Designing a Helical Minibinder for PEX11

A surface rich in aromatic and aliphatic side chains poses a problem of fit: a binder must cover nonpolar groups closely while leaving any buried polar atoms with partners. The target here, peroxisomal biogenesis factor 11 (PEX11) from Trypanosomatidae, presents such a surface along its helices and an adjoining loop. All structures and binding effects described here come from calculation rather than experiment.

Target sequence: MSQSSTTSDRCTTLVPFLVALSDYQKKGVGVDMMLKAMLNIARLCMIYSRDAQDKRRYFQLADSIIECRMLCNFGRPAMTLKQGLKVLAMKDQMEFWQWAFLWLSLFLRVPEQLSGDLNYLQKVVFHNWSRETLSFFYRFFKSLSLTCCLMVEVTRRSALQRALHDATTPQKRLCAALDMRVSSALMVRTLCDMYVYFKWIPGYRPVKTLEFSCGFVSGVIGIWLVWKDTRYALSPRPVPAIETTPQCPNKGALKRAVCVLGSQGDGSEGVSGSGEDG

Starting binder, 66 residues: GSEEELKAEIRQAAIDLAIEILEEGARVVEEMKKDHHYSDFEIMRYAFYYIYLAFFAVPLGFAVTA

Predicted complex (target, then binder):
């Protein structure tokens, strides 16, 4: 009796969780963020390992993860162009500078992603192409896109603060607080990614421990952003708090998806094959 | 008024700064080419660094005064 009831309760709870996990994994960006976090853990383990064989194992693991991420992201410029055209059509739906930086971030992400695809082809087929040049362009366009993403969150910060201050109902306050937390998470993630991707700048030498820690934090925030969007899409309405979320998440989900995709941090950094990886 | 004149001065200063950044980049690139100790790749890195700085100087100035 109780075992049957307990098993039924577990199936009732487990199935919605498995559906949410499946939907998370169907989003390529979700798996990529898990890989990003794992990559940076492997790199931290590599630099703090004292055994040369363990260093090699962690290096090989990191290299495999980088290659997997590059393949998973192959061909994304087409999706990014589609998103850019959608944002271009939204000119009148947001403040000019918020719109301008958002659109520009997507436009700059196309050459970033193309450079990432070329880095993958250089790694597996066209070994004679200059890895140094391809990694430079990837990091350069990534840095441009990241700076635009940061400016999007900066330009909309006052509007988010007003929405939180002016919220008259608990539902509006919860939605505004969530939007503020997402904006803060995106800023932190973007700053972490900027620390890593500014390596193309002459004379810029990031501390490896901090570099990999920033990459890890960026990955974890990415997982949280994608999981929250997945969970929100699967939890249509809490019975006591009706109408709290669907309209806010639709606009936020498009914006967050665009920012998460653009801030994925392709594996090109590790692919550069410079002594910096060793 | 004087607030609008200040905003216009800030925007013009941002444009002037971007021009100065590009002119400095051109001077640096030219000197690196004359030196002959710099690879084409290193010269490109410096050129793109100055382009990055100039690219964001103007939008930042206009965004701050919006």
């Amino acid at each position: 009796m109780s075992q049957s009831s307990t098993t039924s309760d577990r199936c009732t709870t487990l199935v919605p969780f498995l559906v949410a996990l499946s939907d998370y994994q169907k989003k390529g960006v979700g798996v990529d963020m898990m890989l990003k976090a794992m990559l940076n853990i492997a790199r931290l383990c590599m630099i703090y390992s004292r055994d040369a064989q363990d260093k090699r194992r962690y290096f090989q693991l990191a290299d495999s993860i980088i290659e997997c991420r590059m393949l998973c992201n192959f061909g994304r410029p087409a999706m990014t162009l589609k998103q850019g055209l959608k944002v271009l059509a939204m000119k009148d739906q947001m403040e000019f500078w918020q719109w301008a930086f958002l659109w520009l971030s997507l436009f700059l992400r196309v050459p970033e992603q193309l450079s990432g695809d070329l880095n993958y082809l250089q790694k597996v087929v066209f070994h004679n192409w200059s890895r140094e040049t391809l990694s430079f362009f990837y990091r350069f366009f990534k840095s441009l896109s990241l700076t635009c993403c940061l400016m999007v969150e900066v330009t909309r910060r006052s509007a988010l603060q007003r929405a939180l201050h002016d919220a008259t109902t608990p539902q509006k306050r919860l939605c505004a607080a969530l939007d503020m937390r997402v904006s803060s998470a995106l800023m932190v993630r973007t700053l972490c990614d900027m620390y890593v991707y500014f390596k193309w700048i002459p004379g810029y030498r990031p501390v490896k421990t901090l570099e990999f820690s920033c990459g890890f934090v960026s990955g974890v925030i990415g997982i949280w952003l994608v999981w929250k969007d997945t969970r929100y899409a699967l939890s249509p309405r809490p019975v006591p708090a009706i109408e709290t979320t669907p309209q806010c998440p639709n606009k936020g989900a498009l914006k967050r998806a665009v920012c998460v995709l653009g801030s994925q941090g392709d594996g090109s950094e590790g692919v550069s094959g410079s002594g910096e990886d060793g | 008024g004087s607030e609008e004149e200040l905003k216009a001065e800030i925007r013009q200063a941002a444009i002037d700064l971007a021009i100065e950044i590009l002119e400095e980049g051109a001077r640096v690139v030219e000197e690196m080419k004359k030196d002959h100790h710099y690879s084409d790749f290193e010269i490109m890195r410096y050129a793109f660094y100055y382009i990055y700085l100039a690219f964001f100087a103007v939008p930042l100035g206009f965004a701050v005064t919006a």

The binder meets the target through its second helix. Each step makes replacements in the working design, the best so far, and is compared with it. Replaced residues always belong to the binder.

Step 1. H36G removes a loop histidine that has no lasting contact with the target. Predicted binding is essentially unchanged. Glycine makes no lasting contact either, and the starting sequence remains the working design.

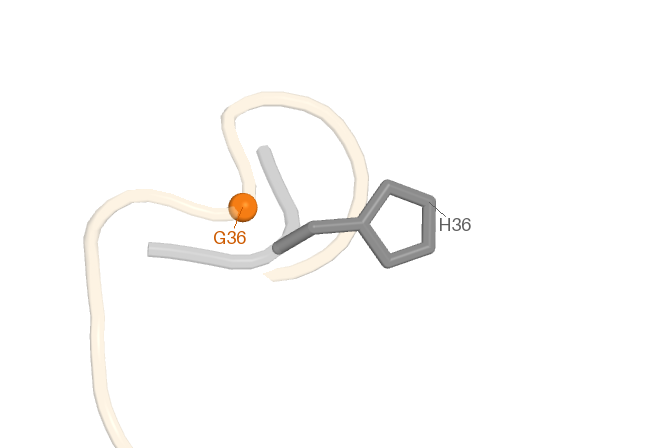
H36G is shown with the close-up colours of gray for old, orange for new and blue for target residues, although none of the last is near enough to draw. Throughout, dashed lines are the polar contacts of just the one model drawn; some don't hold up in repeat predictions, and the text doesn't count them.

Step 2. F48M and Y52A replace two aromatic residues. F48 lies against target F136, F137 and F140, while Y52 touches target L144 and W200 and hydrogen-bonds to T147. Predicted binding is far weaker, and the pair is dropped. No reliable bound arrangement emerges. Losing both rings probably removes too much nonpolar contact, but this step cannot apportion the loss.

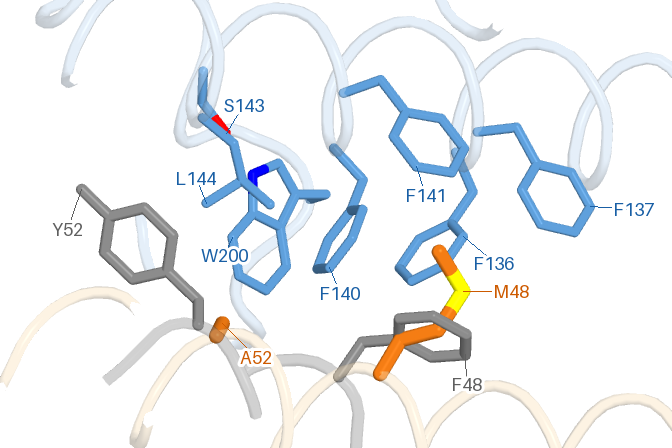
F48M and Y52A are shown with target F136, F137, F140, F141, S143, L144 and W200.

Step 3. E9K reverses a charge in the first helix, where there is no steady target contact, and Y49F removes the hydroxyl from a ring touching target W200, I201 and P202. Predicted binding is about the same, and neither is kept. K9 stays out of the interface and F49 retains the loop contacts, suggesting that the ring suffices.

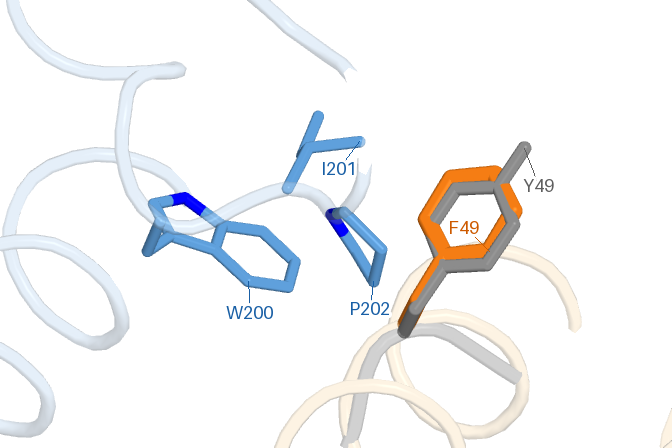
Y49F is shown with target W200, I201 and P202.

Step 4. F56Y adds a hydroxyl to a ring touching target L144, T147 and C148, and A63P replaces an alanine beside target W97 and F101. The pair is computed to be unfavorable and is discarded. Y56 keeps only T147 and P63 only F101, although binder Y52 and F55 gain contacts. Either a poorly accommodated hydroxyl or proline's disruption of helical hydrogen bonding could be responsible.

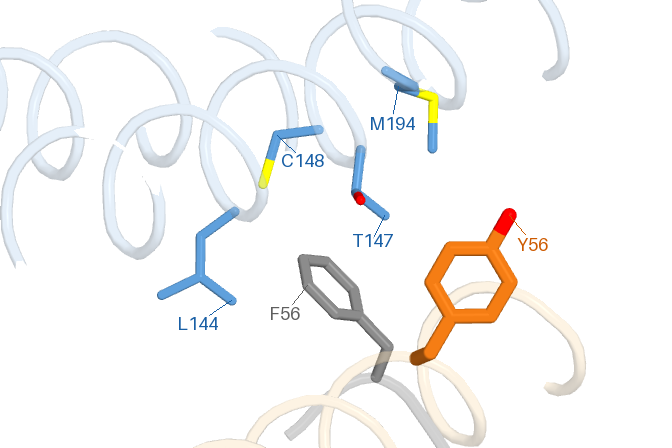
F56Y is shown with target L144, T147, C148 and M194.

Step 5. F62W enlarges a ring that touches target W97, and A63Y enlarges the alanine beside W97 and F101. Predicted binding is effectively unchanged, so the working design stands. W62 still meets W97, while Y63 keeps W97 and exchanges F101 for M151 and T155. Binder F55 also reaches target L144. The added bulk appears to redistribute contact without net benefit.

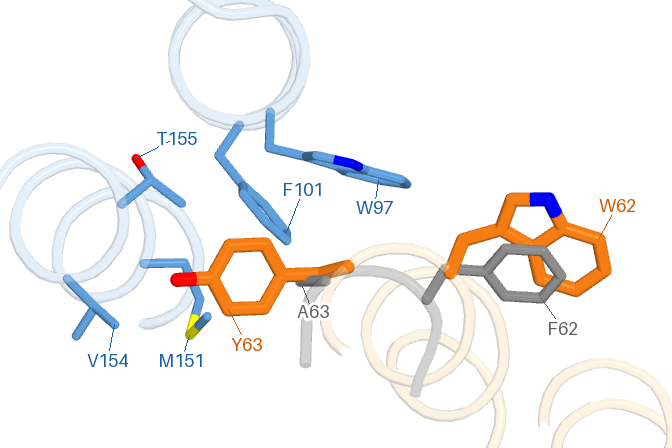
A63Y and F62W are shown with target W97, F101, M151, V154 and T155.

Step 6. F41Y adds a hydroxyl to a ring against target E132 and F136, and P59I replaces a helical proline touching target F101. Predicted binding is much stronger, and both enter the working design. Y41 keeps the same partners, while I59 adds M151. Binder Y52 gains target S143 and F198, and F55 gains L144, although F56 loses L144 and C148, and A63 loses W97. Restoring a backbone NH at position 59 may let the helix seat better, and tyrosine may suit the polar neighbor E132, but neither contribution is isolated.

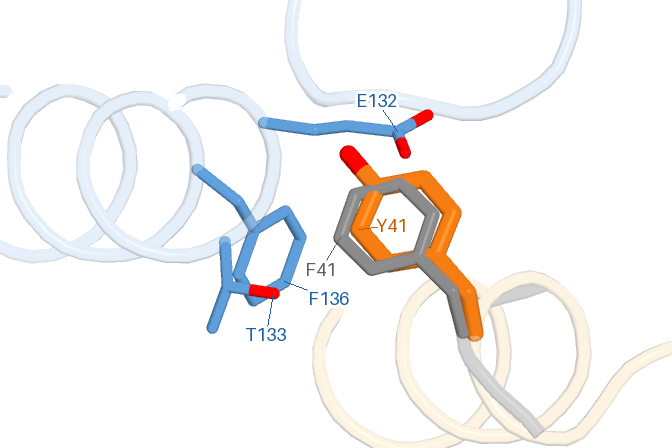
F41Y is shown with target E132, T133 and F136.

Step 7. Y49F is now made alone, at a ring touching target I201 and P202. Predicted binding is unchanged, and tyrosine stays. Phenylalanine reaches both residues, so the hydroxyl appears dispensable.

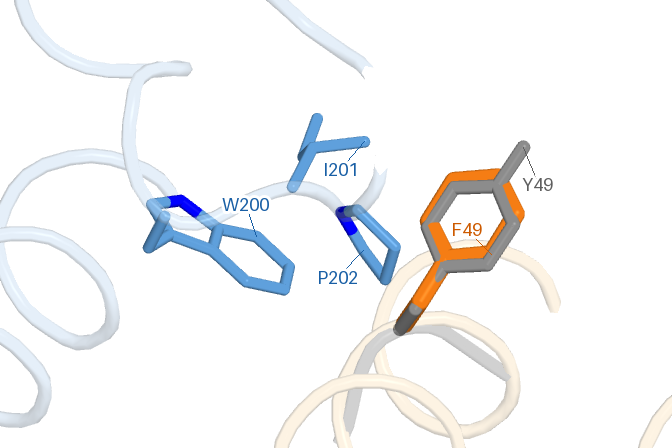
Y49F is shown beside target W200, I201 and P202.

Step 8. F55L shrinks a side chain nestled among target L104, L108, L144, T147 and C148. The replacement is expected to reduce affinity and is not adopted. Leucine touches only L144. Though nonpolar, it apparently lacks the reach to span the target helices as the ring does.

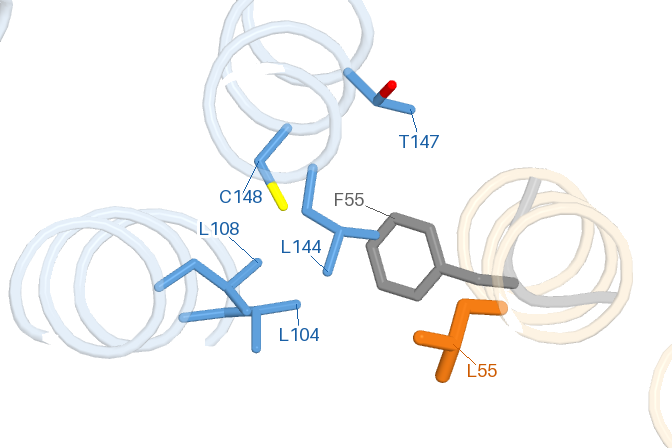
F55L is shown with target L104, L108, L144, T147 and C148.

Step 9. F48M alone replaces the ring against target F136, F137 and F140. Predicted binding is about the same, and F48 is retained. Methionine loses F137 but keeps the others, so a flexible nonpolar chain seems adequate. This points to Y52A as the likelier cause of the loss in step 2, although the background sequence differs.

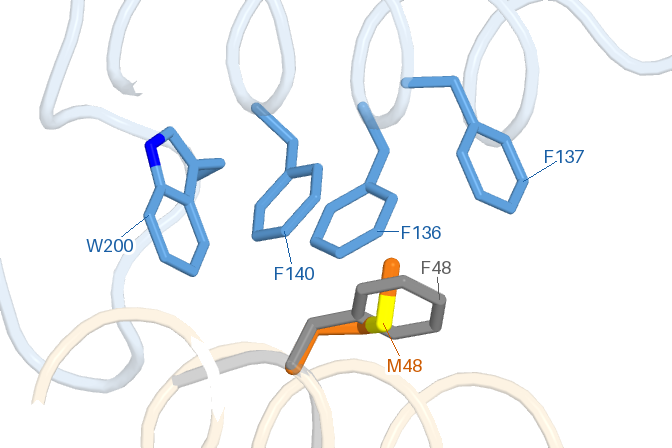
F48M is shown with target F136, F137, F140 and W200.

Step 10. I59T puts a smaller, more polar residue in place of the isoleucine touching target F101 and M151. Predicted binding is improved, and T59 joins the working design. Threonine keeps both partners, and binder A63 gains target V154. The smaller branched side chain may let this end of the helix settle closer, though the contacts do not fully explain the gain.

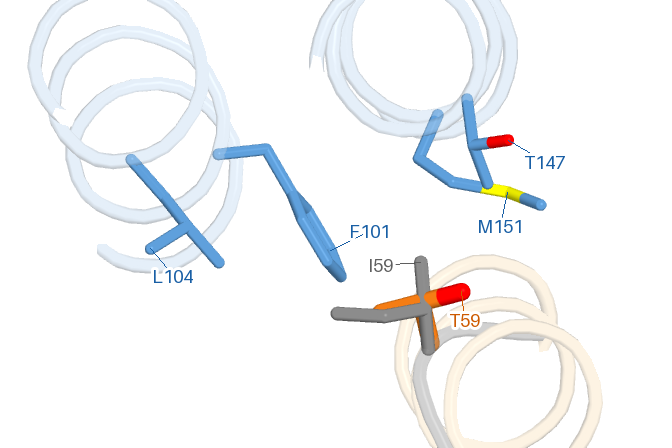
I59T is shown with target F101, L104, T147 and M151.

Step 11. A63F introduces a ring where alanine touches target F101, M151 and V154. The change is computed to be strongly unfavorable, and alanine stays. F63 exchanges F101 for T155, binder F56 and L60 lose M151, and binder A66 loses T155. The ring probably props the helix away from the target. Tyrosine was tolerated here in step 5, with P59 and W62 present, so the room available seems to depend on the neighboring residues.

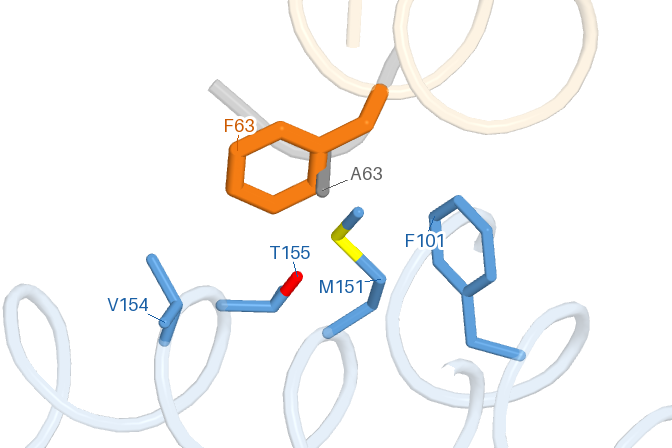
A63F is shown with target F101, M151, V154 and T155.

Step 12. L60Q makes a residue touching target M151 polar, and A63I enlarges the alanine against F101, M151 and V154. Predicted binding is reduced, and both are set aside. Q60 only grazes M151, and I63 exchanges V154 for T155. Binder F56 again loses M151, and A66 loses T155. The resemblance to step 11 suggests crowding at position 63, but the loss of leucine may also contribute.

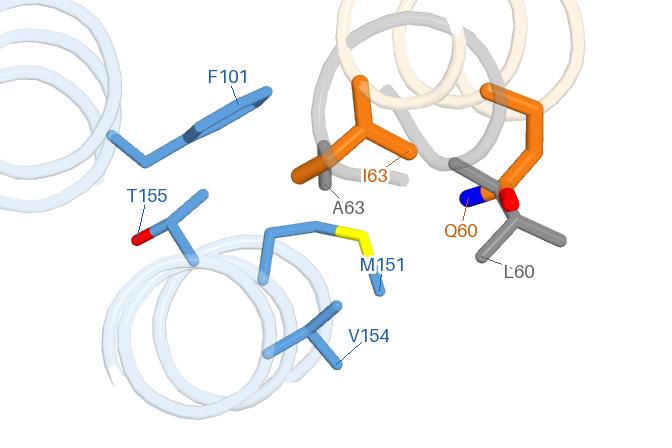
A63I and L60Q are shown with target F101, M151, V154 and T155.

Step 13. R45I replaces an arginine that touches target F136 and P202 and hydrogen-bonds to the backbone of W200 and I201. Y52T replaces the tyrosine that touches target S143, L144, F198 and W200 and hydrogen-bonds to T147. Predicted binding is far weaker, and the working design stands. The variant cannot be placed with confidence. Isoleucine has no side-chain donor, and threonine is probably too short to stand in for tyrosine; either could account for the loss.

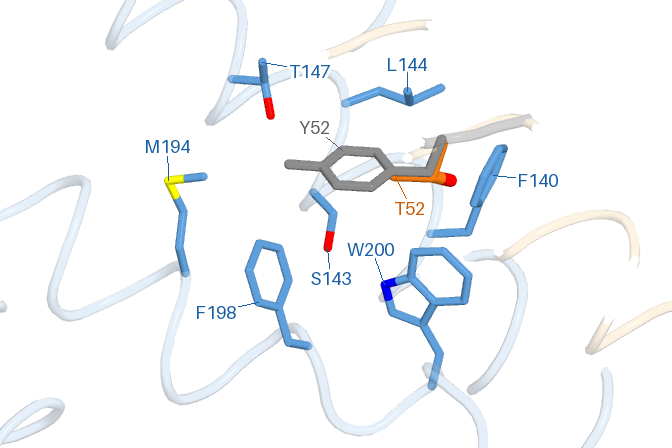
Y52T is superimposed on the earlier design's pose, with target F140, S143, L144, T147, M194, F198 and W200.

Step 14. F48R introduces a charge at the position facing target F136, F137 and F140. This is expected to reduce affinity sharply and is rejected. No dependable binding geometry is found. Since methionine is tolerated, the likely cost is burying a charge among nonpolar groups, more than losing the ring.

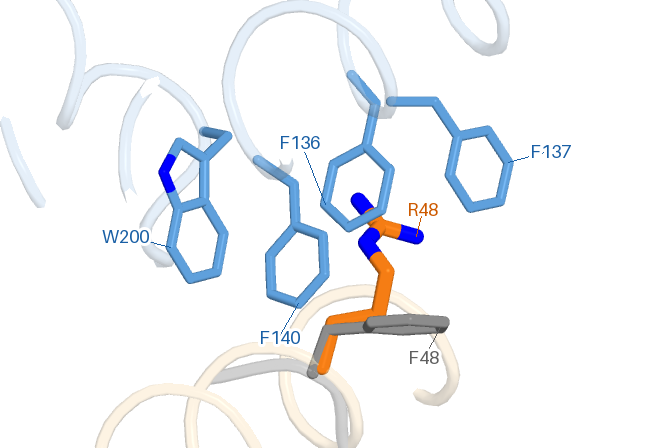
F48R is superimposed on the earlier design's pose, with target F136, F137, F140 and W200.

Step 15. F62W, now alone, enlarges the ring touching target W97. Predicted binding is essentially unchanged, and F62 remains. Tryptophan finds no additional partner, so its extra surface seems to go unused.

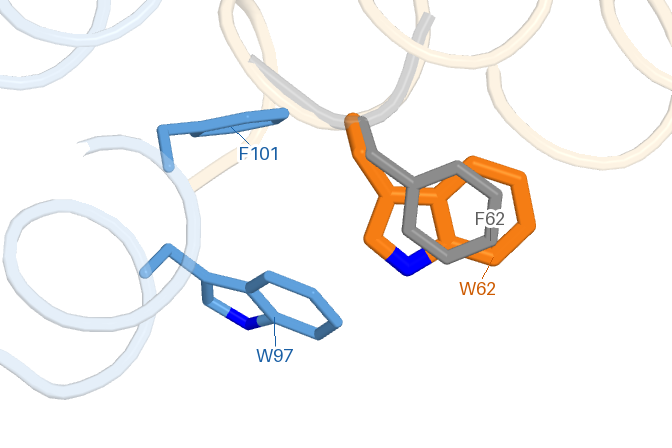
F62W is shown with target W97 and F101.

Step 16. Y49F is made with T59 present, again at the ring against target I201 and P202. Predicted binding is unchanged, and the replacement is not carried forward. Both contacts persist, consistent with the ring supplying the interaction.

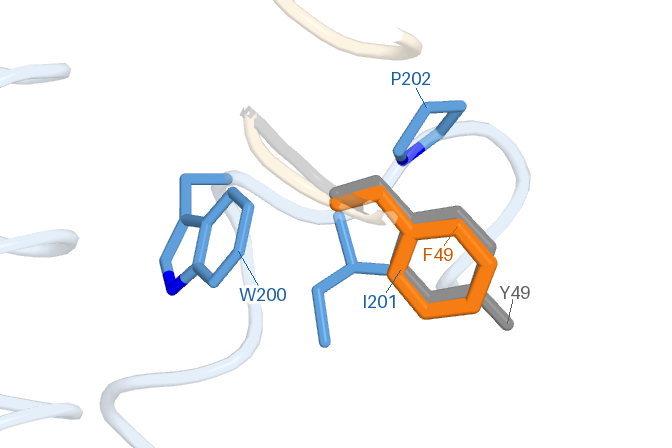
Y49F is shown next to target W200, I201 and P202.

Step 17. R45K replaces the arginine that touches target F136 and P202 and bonds to the W200 and I201 backbone. F55P replaces the ring against target L104, L144, T147 and C148. The pair is computed to be highly unfavorable and is discarded. Its placement on the target is uncertain. Lysine keeps the charge but lacks arginine's arrangement of donors, while proline removes a ring and probably distorts the helix. Their effects cannot be separated.

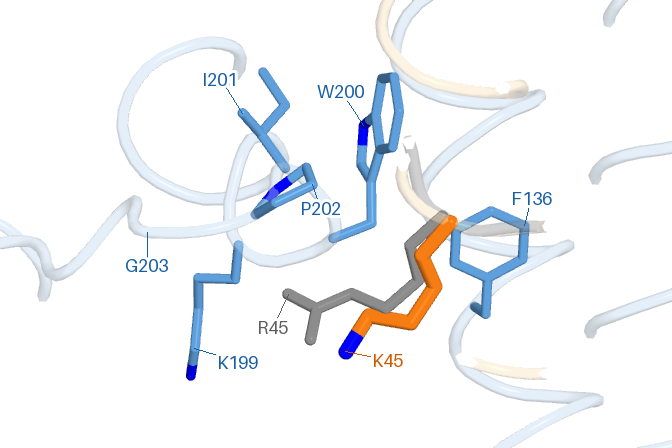
R45K is superimposed on the earlier design's pose, with target F136, K199, W200, I201, P202 and G203.

The best design is that of step 10, which differs from the start by F41Y and P59T. Its interface is modelled with confidence, and its predicted binding is much stronger than that of the starting binder.

Final sequence: GSEEELKAEIRQAAIDLAIEILEEGARVVEEMKKDHHYSDYEIMRYAFYYIYLAFFAVTLGFAVTA

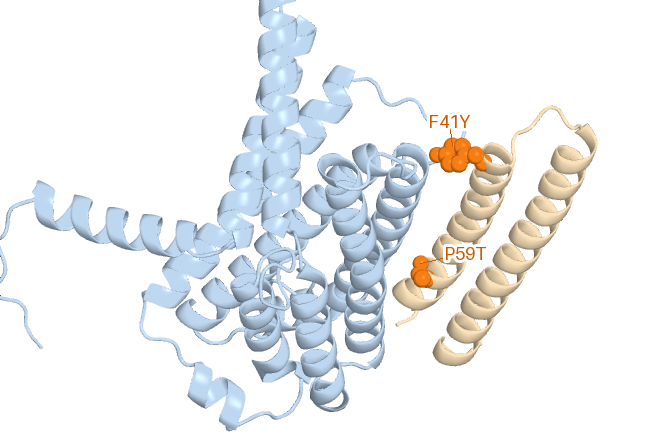
The final complex is shown with the target in pale blue, the binder in pale orange and the side chains that differ from the start as orange spheres.

For this target, the predictions favor a continuous helix with a largely nonpolar face. Binder position 48 needs a nonpolar side chain, phenylalanine or methionine, against target F136 and F140, and position 55 favors phenylalanine over leucine between target L104 and L144. Y52 and R45 combine packing with hydrogen bonds, to target T147 and the W200 and I201 backbone respectively. Both appear worth preserving, as do F56 and L60 beside target M151, although none of these was replaced alone. Positions 49 and 62 accept either aromatic residue tried at each, and the best design has tyrosine at 41.

Near target F101, M151 and V154, the predictions favor compact residues: threonine at binder position 59 and, with it, alanine at 63. They argue against a charge at 48, a smaller side chain at 55, bulk at 63 alongside T59 and, less directly, shortening Y52 or placing proline in the binding helix.